Let's begin with the surface this nanobody covered on its target, a ketosteroid isomerase-like protein. The patch took in one face of a helix, the loop that follows it, and a neighboring strand with the loop leading into it. It was largely polar, with aspartates, asparagines and a lysine set around a pair of small alanines.

Here is the target: MTTLTMDVLNKIIDAFNAHDVDTLVDSFAEDGEFLLAAGPDIWGTRLKGKAAIREALTKRFATTPDIQWTEGKNWIIGDKALSEWRVTATQPNGDKLDLRGCDLWEFRGDKIVKKDTYYKQIVK

And here is the starting nanobody: QVQLVESGGGLVQAGGSLRLSCAASGFDLGDYAAAWFRRAPGKEREFVAAIGRSGALTYYADSVKGRFTISRDHAKNTVSLQMNSLRPEDTAVYYCAALYPFTGKYARPERYDYWGQGTRVTVSA

Predicted structure:
């Protein structure tokens, strides 16, 4: 039985930076959830299942084709992980995204059950 | 003053092995995905293998899967290609390339920012 390792997590992070939707969707469990940093609810936007996740990732990479996560640092504790990173992108309206954020991950084996994304809020 | 330099090419008999190395200077290759391409005489450059920034995600052309292994060493600022079970059709000049950002277009040579000058591999029957 495959377990969560740094290689598993690093492959997923590399796939995000490669905009490799197929590898990313395959990395989620069938019942996996992706909680986006923004949305109408206290948890942001909840994407449940591979079909919803594929649609959202495809759109995200199409609308922000230069999005990247850099300066990453990762921790694993059992079947949970924490990633912190810097995200940069040019948004559709021309504004620059450049902030630090993190993901709280929950795994079942080597598959993502929950990916919960948070952004730092920049206030002038 | 950015530069990629390939090494490790040479003449080898079919069934043999070679290990190619690509060293970067003037920039941190760790910020880039890296790839190997090859060009046989009279043919266009073709994709061989690519590796993501961490080294955990790899891609291979169907013609080399199971025989070639791409890897990287961040401390040495290098990318390597271990080529096993070589065949005469693997004869080519092999080029190292680097790409930022790494996208699903890793097999398209026009997407790569930096290129080495190549190292020749000849596989005799």
């Amino acid at each position: 039985m495959t377990t969560l390792t740094m290689d598993v997590l690093n492959k997923i992070i590399d796939a995000f930076n490669a905009h490799d939707v197929d590898t990313l969707v395959d990395s989620f469990a069938e019942d996996g959830e992706f909680l986006l940093a923004a949305g109408p609810d206290i948890w942001g936007t909840r994407l449940k299942g591979k079909a919803a996740i594929r649609e959202a990732l495809t759109k995200r990479f199409a609308t922000t084709p230069d999005i990247q996560w850099t300066e990453g640092k990762n921790w694993i504790i059992g079947d949970k992980a924490l990633s912190e990173w810097r995200v940069t992108a040019t948004q559709p309206n021309g504004d620059k995204l450049d902030l630090r954020g993190c993901d709280l991950w929950e795994f079942r084996g080597d598959k993502i059950v929950k990916k919960d994304t948070y952004y730092k809020q920049i206030v002038k | 003053q950015v530069q990629l330099v390939e090494s490790g090419g040479g003449l080898v008999q079919a069934g043999g092995s070679l290990r190619l190395s690509c060293a970067a200077s003037g920039f941190d290759l760790g910020d880039y995905a890296a790839a190997w391409f090859r060009r046989a005489p009279g043919k266009e450059r073709e994709f061989v293998a690519a590796i993501g920034r961490s080294g955990a995600l790899t891609y291979y052309a169907d013609s080399v899967k199971g025989r070639f292994t791409i890897s990287r060493d961040h401390a040495k600022n290098t990318v390597s290609l271990q080529m096993n079970s070589l065949r005469p059709e693997d004869t080519a000049v092999y080029y190292c390339a680097a790409l930022y950002p790494f996208t699903g277009k890793y097999a398209r040579p026009e997407r790569y920012d930096y290129w080495g000058q190549g190292t020749r591999v000849t596989v005799s029957a």

At the outset, the binder's CDR2 loop lay along the helix. Its Ser54, Ala56 and Leu57 together covered the target's Asn10, Lys11, Asp14 and Ala15, while its Arg53 and Tyr59 reached the target's Trp69 and Asp20, respectively. From CDR3, Pro101 met the target's Gln68, and Phe102 and Gly104 met the target's Ala18.

Every structure and outcome here came from computing and comparing models of the complex, and nothing was measured. Each mutant was built on the best design so far, which I'll call the template, and judged against it.

## Tyr59→Gln

In terms of predicted binding, Tyr59→Gln in CDR2 was a long step backward from the template. The tyrosine had both rested against the target's Asp20 and hydrogen-bonded to it, and the mutant could not be placed reliably. Glutamine can also donate a hydrogen bond, so the ring's reach and rigidity probably mattered.

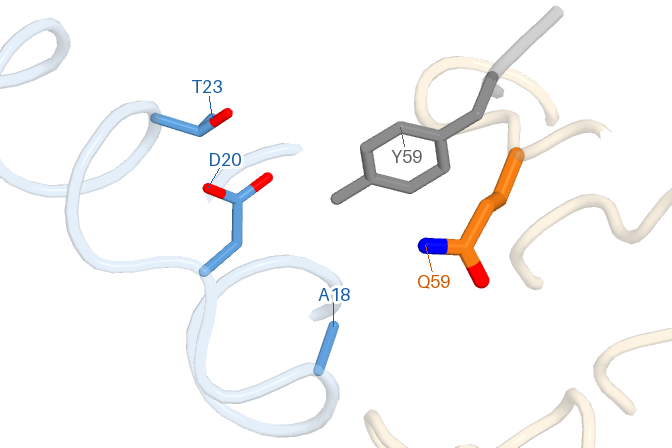
Tyr59→Gln, with the old side chain in gray, the new one in orange, and the target's Ala18, Asp20 and Thr23 in blue. In every panel, a dashed line is a polar contact in that particular model; the text goes by what most predictions agree on, which may be fewer bonds.

## Arg53→Thr

Relative to the template, Arg53→Thr in CDR2 weakened the modelled association. Arginine had donated a hydrogen bond to the backbone of the target's Trp69. With threonine no dependable arrangement emerged, perhaps because so short a side chain could not reach the strand.

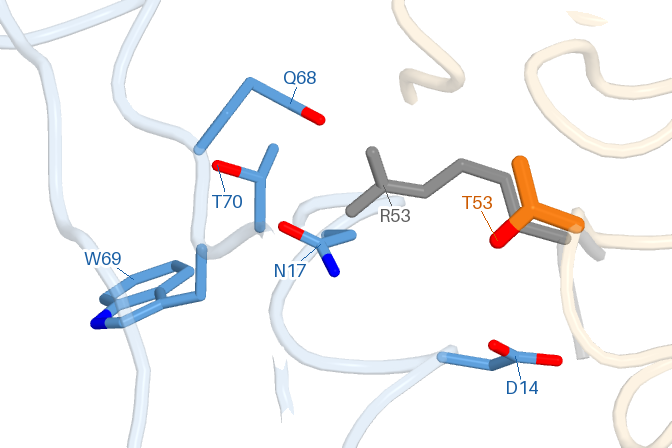
Arg53→Thr beside the target's Asp14, Asn17, Gln68, Trp69 and Thr70.

## Phe102→Leu

Over in CDR3, Phe102→Leu was predicted to be neutral for binding. Phenylalanine had leaned on the target's Ala18, whereas leucine only grazed the target's Gln68. Apparently the aromatic ring was dispensable, but a tie left the template unchanged.

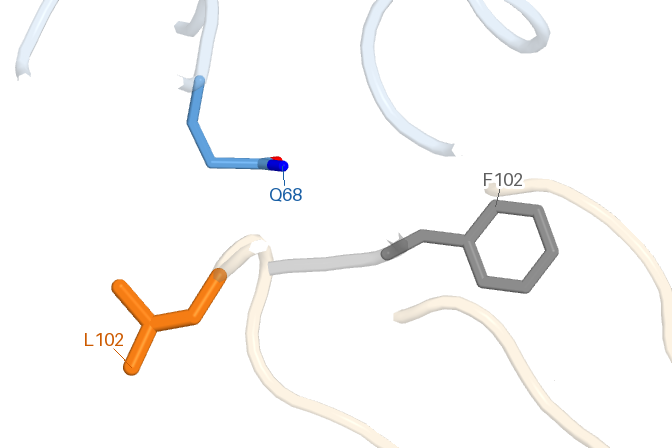
Phe102→Leu near the target's Gln68, with the old binder laid onto the new pose.

## Arg53→Gly

If Arg53→Gly was introduced, binding was expected to weaken sharply. Glycine left no side chain to bond with the target's Trp69, and the complex had no convincing geometry. Added flexibility in CDR2 may explain why this cost more than threonine did.

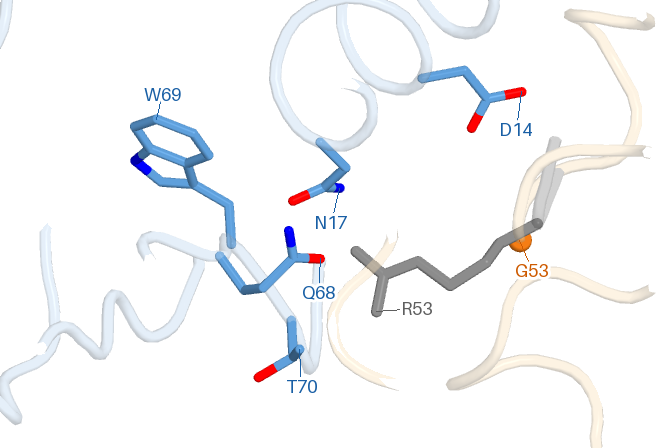
Arg53→Gly with the target's Asp14, Asn17 and Gln68 through Thr70.

## Leu57→Trp

Introduced into CDR2, Leu57→Trp was a major setback for computed binding. Leucine had nestled against the target's Lys11, Asp14 and Ala15, with its backbone hydrogen-bonded to that aspartate. The mutant's position was uncertain, and I'd infer that the indole was too bulky to sit so close to the helix.

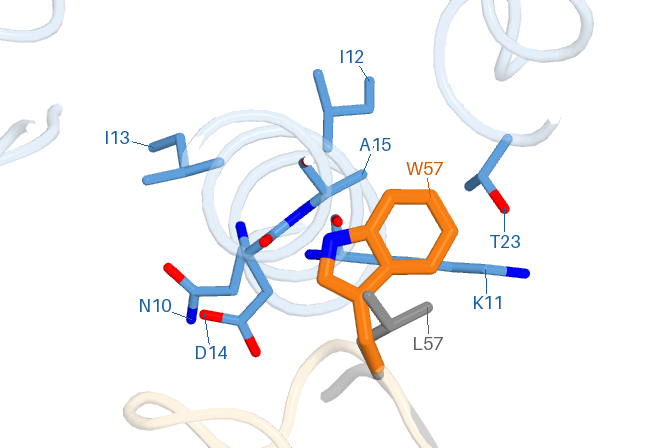
Leu57→Trp laid onto the earlier design's pose, beside the target's Asn10 through Ala15 and Thr23.

## Arg53→Met

Carrying Arg53→Met, the modelled complex appeared less stable than the template. Methionine kept much of arginine's length but could not make its hydrogen bond to the target's Trp69, and no trustworthy placement was found. Length alone seemed insufficient.

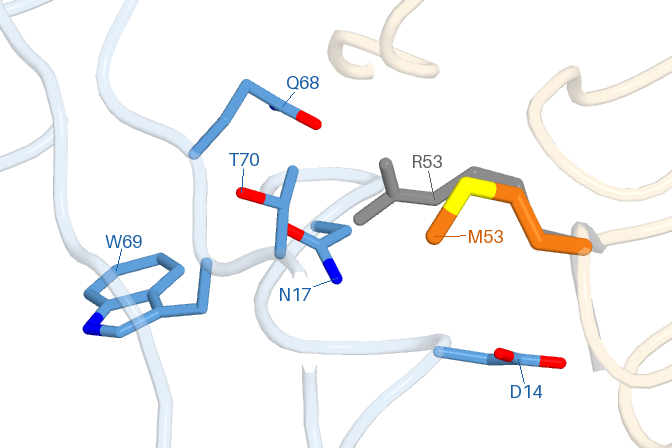
Arg53→Met among the target's Asp14, Asn17, Gln68, Trp69 and Thr70.

## Pro101→Tyr

For predicted binding, Pro101→Tyr in CDR3 was neither a gain nor a loss. Proline had sat against the target's Gln68, and tyrosine lay against the target's Asp66 instead. One contact seems to have been traded for another of similar worth.

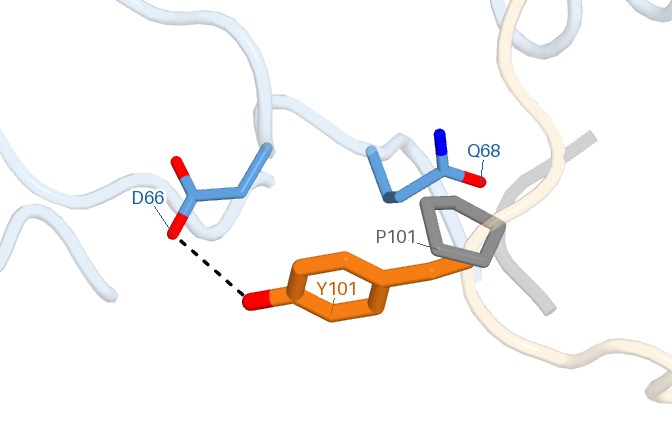
Pro101→Tyr with the target's Asp66 and Gln68.

## Phe102→Ala

Phe102→Ala did not appreciably alter the computed association. In place of the ring's contact with the target's Ala18, alanine only brushed the target's Asn17, Ala18 and Gln68. Meanwhile the binder's Tyr106 picked up a contact with that same Ala18, which may have compensated.

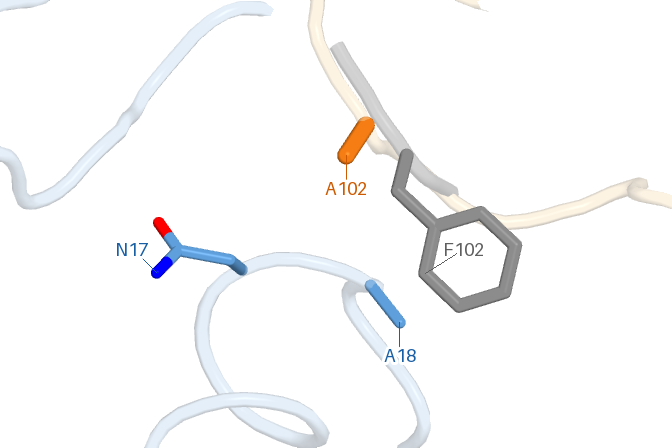
Phe102→Ala next to the target's Asn17 and Ala18.

## Pro101→Thr

Pro101→Thr was neutral for modelled binding. Threonine kept proline's contact with the target's Gln68 and added one with the target's Asp66. Touching more of the surface brought no evident benefit, and the starting design remained the template.

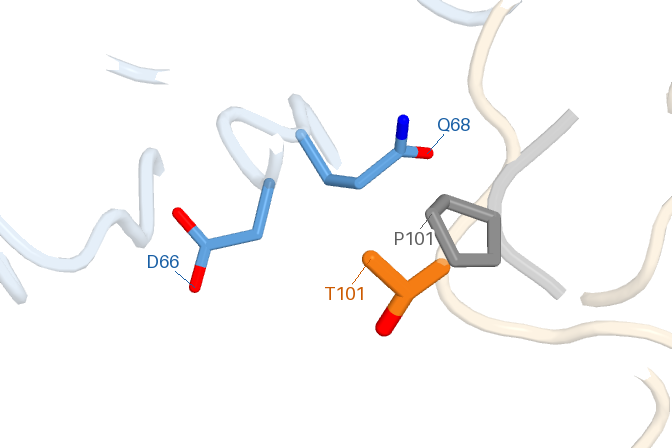
Pro101→Thr alongside the target's Asp66 and Gln68.

## Gly52→Met

With Gly52→Met introduced into CDR2, binding was expected to improve greatly. Glycine had scarcely reached the target's Asp14, while methionine packed against it. The flexible, nonpolar side chain plausibly filled a gap, and it may have sheltered the hydrogen bonds to that aspartate from water. This mutant became the template.

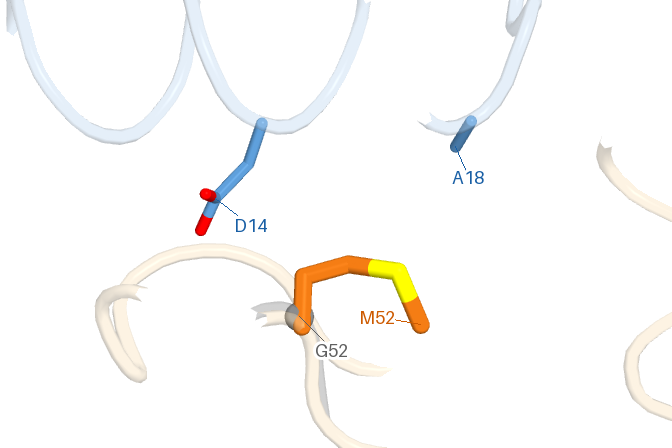
Gly52→Met with the target's Asp14 and Ala18.

## Thr103→Ala

Introduced into CDR3 of the Met52 template, Thr103→Ala was a neutral change for predicted binding. Threonine had skimmed the target's Asn17, Ala18, His19, Pro65, Asp66 and Gln68. Of those, alanine still skimmed Asn17, Ala18 and Gln68. Such glancing contacts presumably contributed little, and the template stayed as it was.

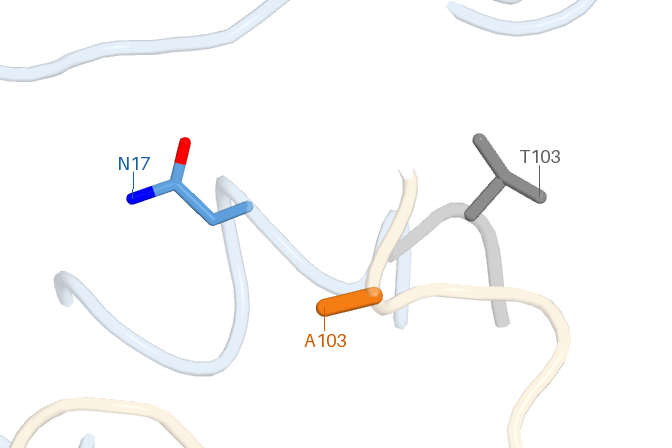
Thr103→Ala near the target's Asn17, with the old binder laid onto the new pose.

## Leu57→Phe

Carrying Leu57→Phe, the computed complex appeared far less stable than the template. Leucine's fit against the target's Lys11, Asp14 and Ala15 gave way to a binder with no well-defined position. Together with the tryptophan result, this suggested that the site suited a compact, branched side chain better than a broad, flat ring.

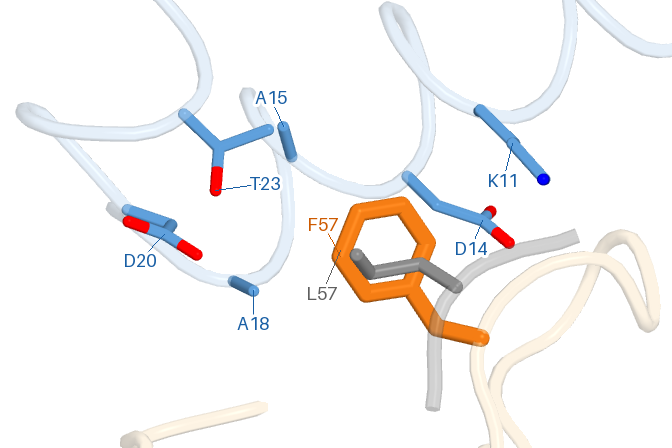
Leu57→Phe beside the target's Lys11, Asp14, Ala15, Ala18, Asp20 and Thr23.

## Pro101→Ile/Phe102→Pro

In terms of predicted binding, Pro101→Ile/Phe102→Pro was an improvement over the template. Isoleucine rested on the target's Gln68, as proline had. In this template, the binder's Phe102 had contacted the target's Ala18 and made a backbone hydrogen bond to the target's Gln68; its replacement only lightly touched those two and the target's Asn17.

These contacts don't explain the gain. Moving the proline along by one position may have favored a useful loop shape, but neither mutation was tried alone, so neither can take the credit. Both were carried forward.

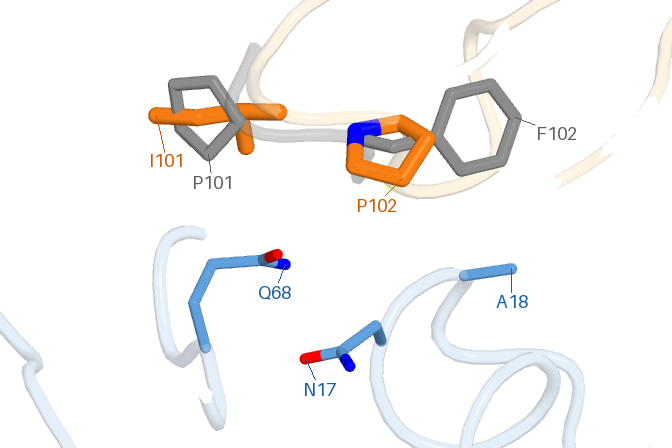
Pro101→Ile/Phe102→Pro with the target's Asn17, Ala18 and Gln68.

## Tyr59→Met

Relative to the new template, Tyr59→Met greatly weakened the modelled association. Tyrosine's hydrogen bond and packing with the target's Asp20 both disappeared, and methionine made no consistent contact. Neither a polar nor a nonpolar flexible chain had substituted for tyrosine, which pointed to the value of a hydroxyl held out on a ring.

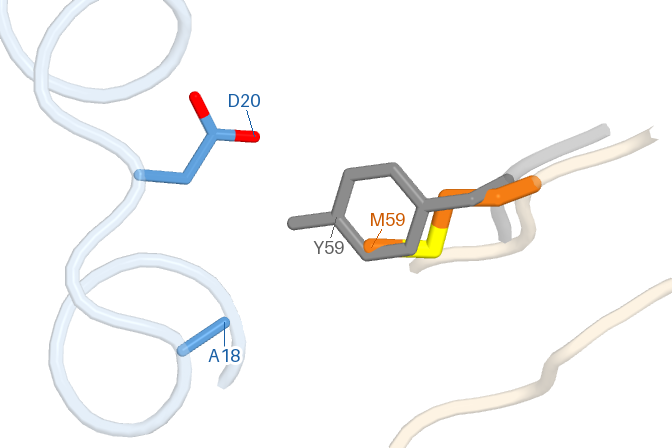
Tyr59→Met near the target's Ala18 and Asp20.

## Arg53→Trp

Arg53→Trp was predicted to be unfavorable for binding. By now the arginine's hydrogen bond went to the target's Gln68. Tryptophan gave that up and lay against the target's Asp14, Asn17 and Ala18. Extra packing on the helix apparently could not replace a polar link to the strand.

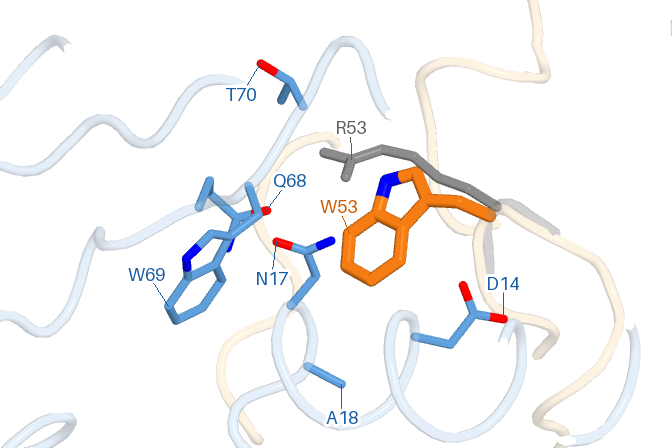
Arg53→Trp among the target's Asp14, Asn17, Ala18 and Gln68 through Thr70.

## Pro109→Glu

If Pro109→Glu was introduced into CDR3, binding was expected to stay about the same. Neither residue made lasting contact with the target, which probably explains why even a new negative charge made little difference. The proline stayed.

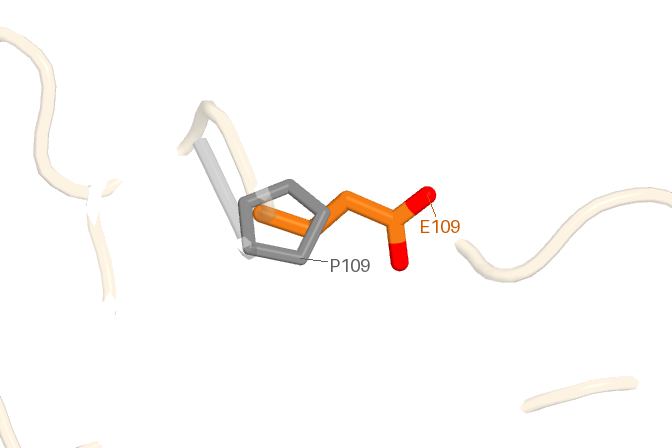
Pro109→Glu, with no target residue close enough to be drawn.

## Thr103→Ala beside Ile101 and Pro102

Introduced into this template, Thr103→Ala was an improvement for computed binding. Threonine had rested against the target's His19. Alanine kept that contact and added a hydrogen bond between its own backbone and that of the target's Asn17, while the binder's Pro102 settled onto the target's Ala18.

Remember that this same mutation had been neutral before its two neighbors changed. In the altered loop, a smaller side chain may have let the backbone approach more closely. This time it was kept.

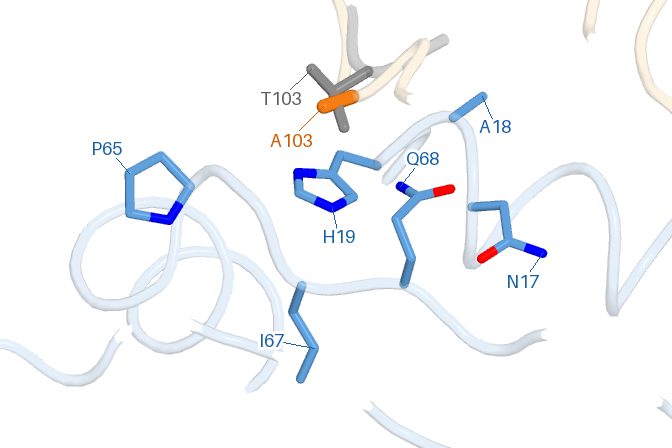
Thr103→Ala with the target's Asn17, Ala18, His19, Pro65, Ile67 and Gln68.

## The resulting nanobody

The best design overall carried Gly52→Met/Pro101→Ile/Phe102→Pro/Thr103→Ala. It was predicted to bind far better than the start, and its interface was modelled with confidence.

Here is its sequence: QVQLVESGGGLVQAGGSLRLSCAASGFDLGDYAAAWFRRAPGKEREFVAAIMRSGALTYYADSVKGRFTISRDHAKNTVSLQMNSLRPEDTAVYYCAALYIPAGKYARPERYDYWGQGTRVTVSA

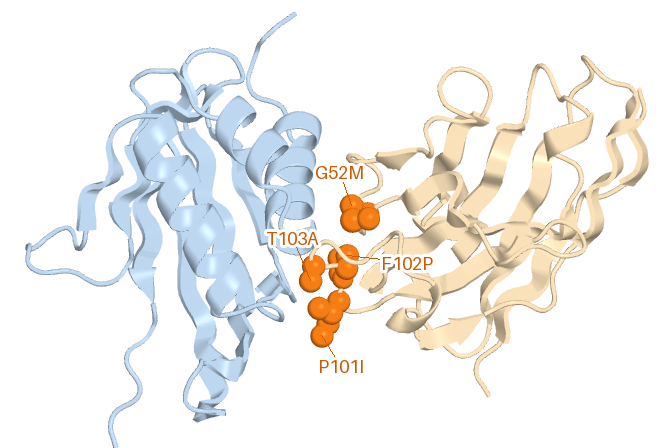
The whole final complex, with the target in pale blue, the binder in pale orange, and the side chains that differ from the start as orange spheres.

So what did this target want from a binder? In CDR2, the predictions favored a close fit around the target's Asp14, with Met52 packed against it and hydrogen bonds from Ser54 and the backbones of Ala56 and Leu57. They also favored leucine at position 57 against the helix, tyrosine at 59 to bond with the target's Asp20, and arginine at 53 as a long hydrogen-bond donor to the strand.

CDR3 was more forgiving of side-chain changes, and its final hydrogen bonds ran between backbones, from Ala103 to the target's Asn17 and from Gly104 to the target's Ala18. There the predictions favored the Ile101 and Pro102 pair and, with that pair in place, a small alanine at 103.

What they argued against was leaving binder position 52 without a side chain, putting an aromatic ring at 57, swapping Tyr59 for a flexible chain, or giving up the polar reach of Arg53.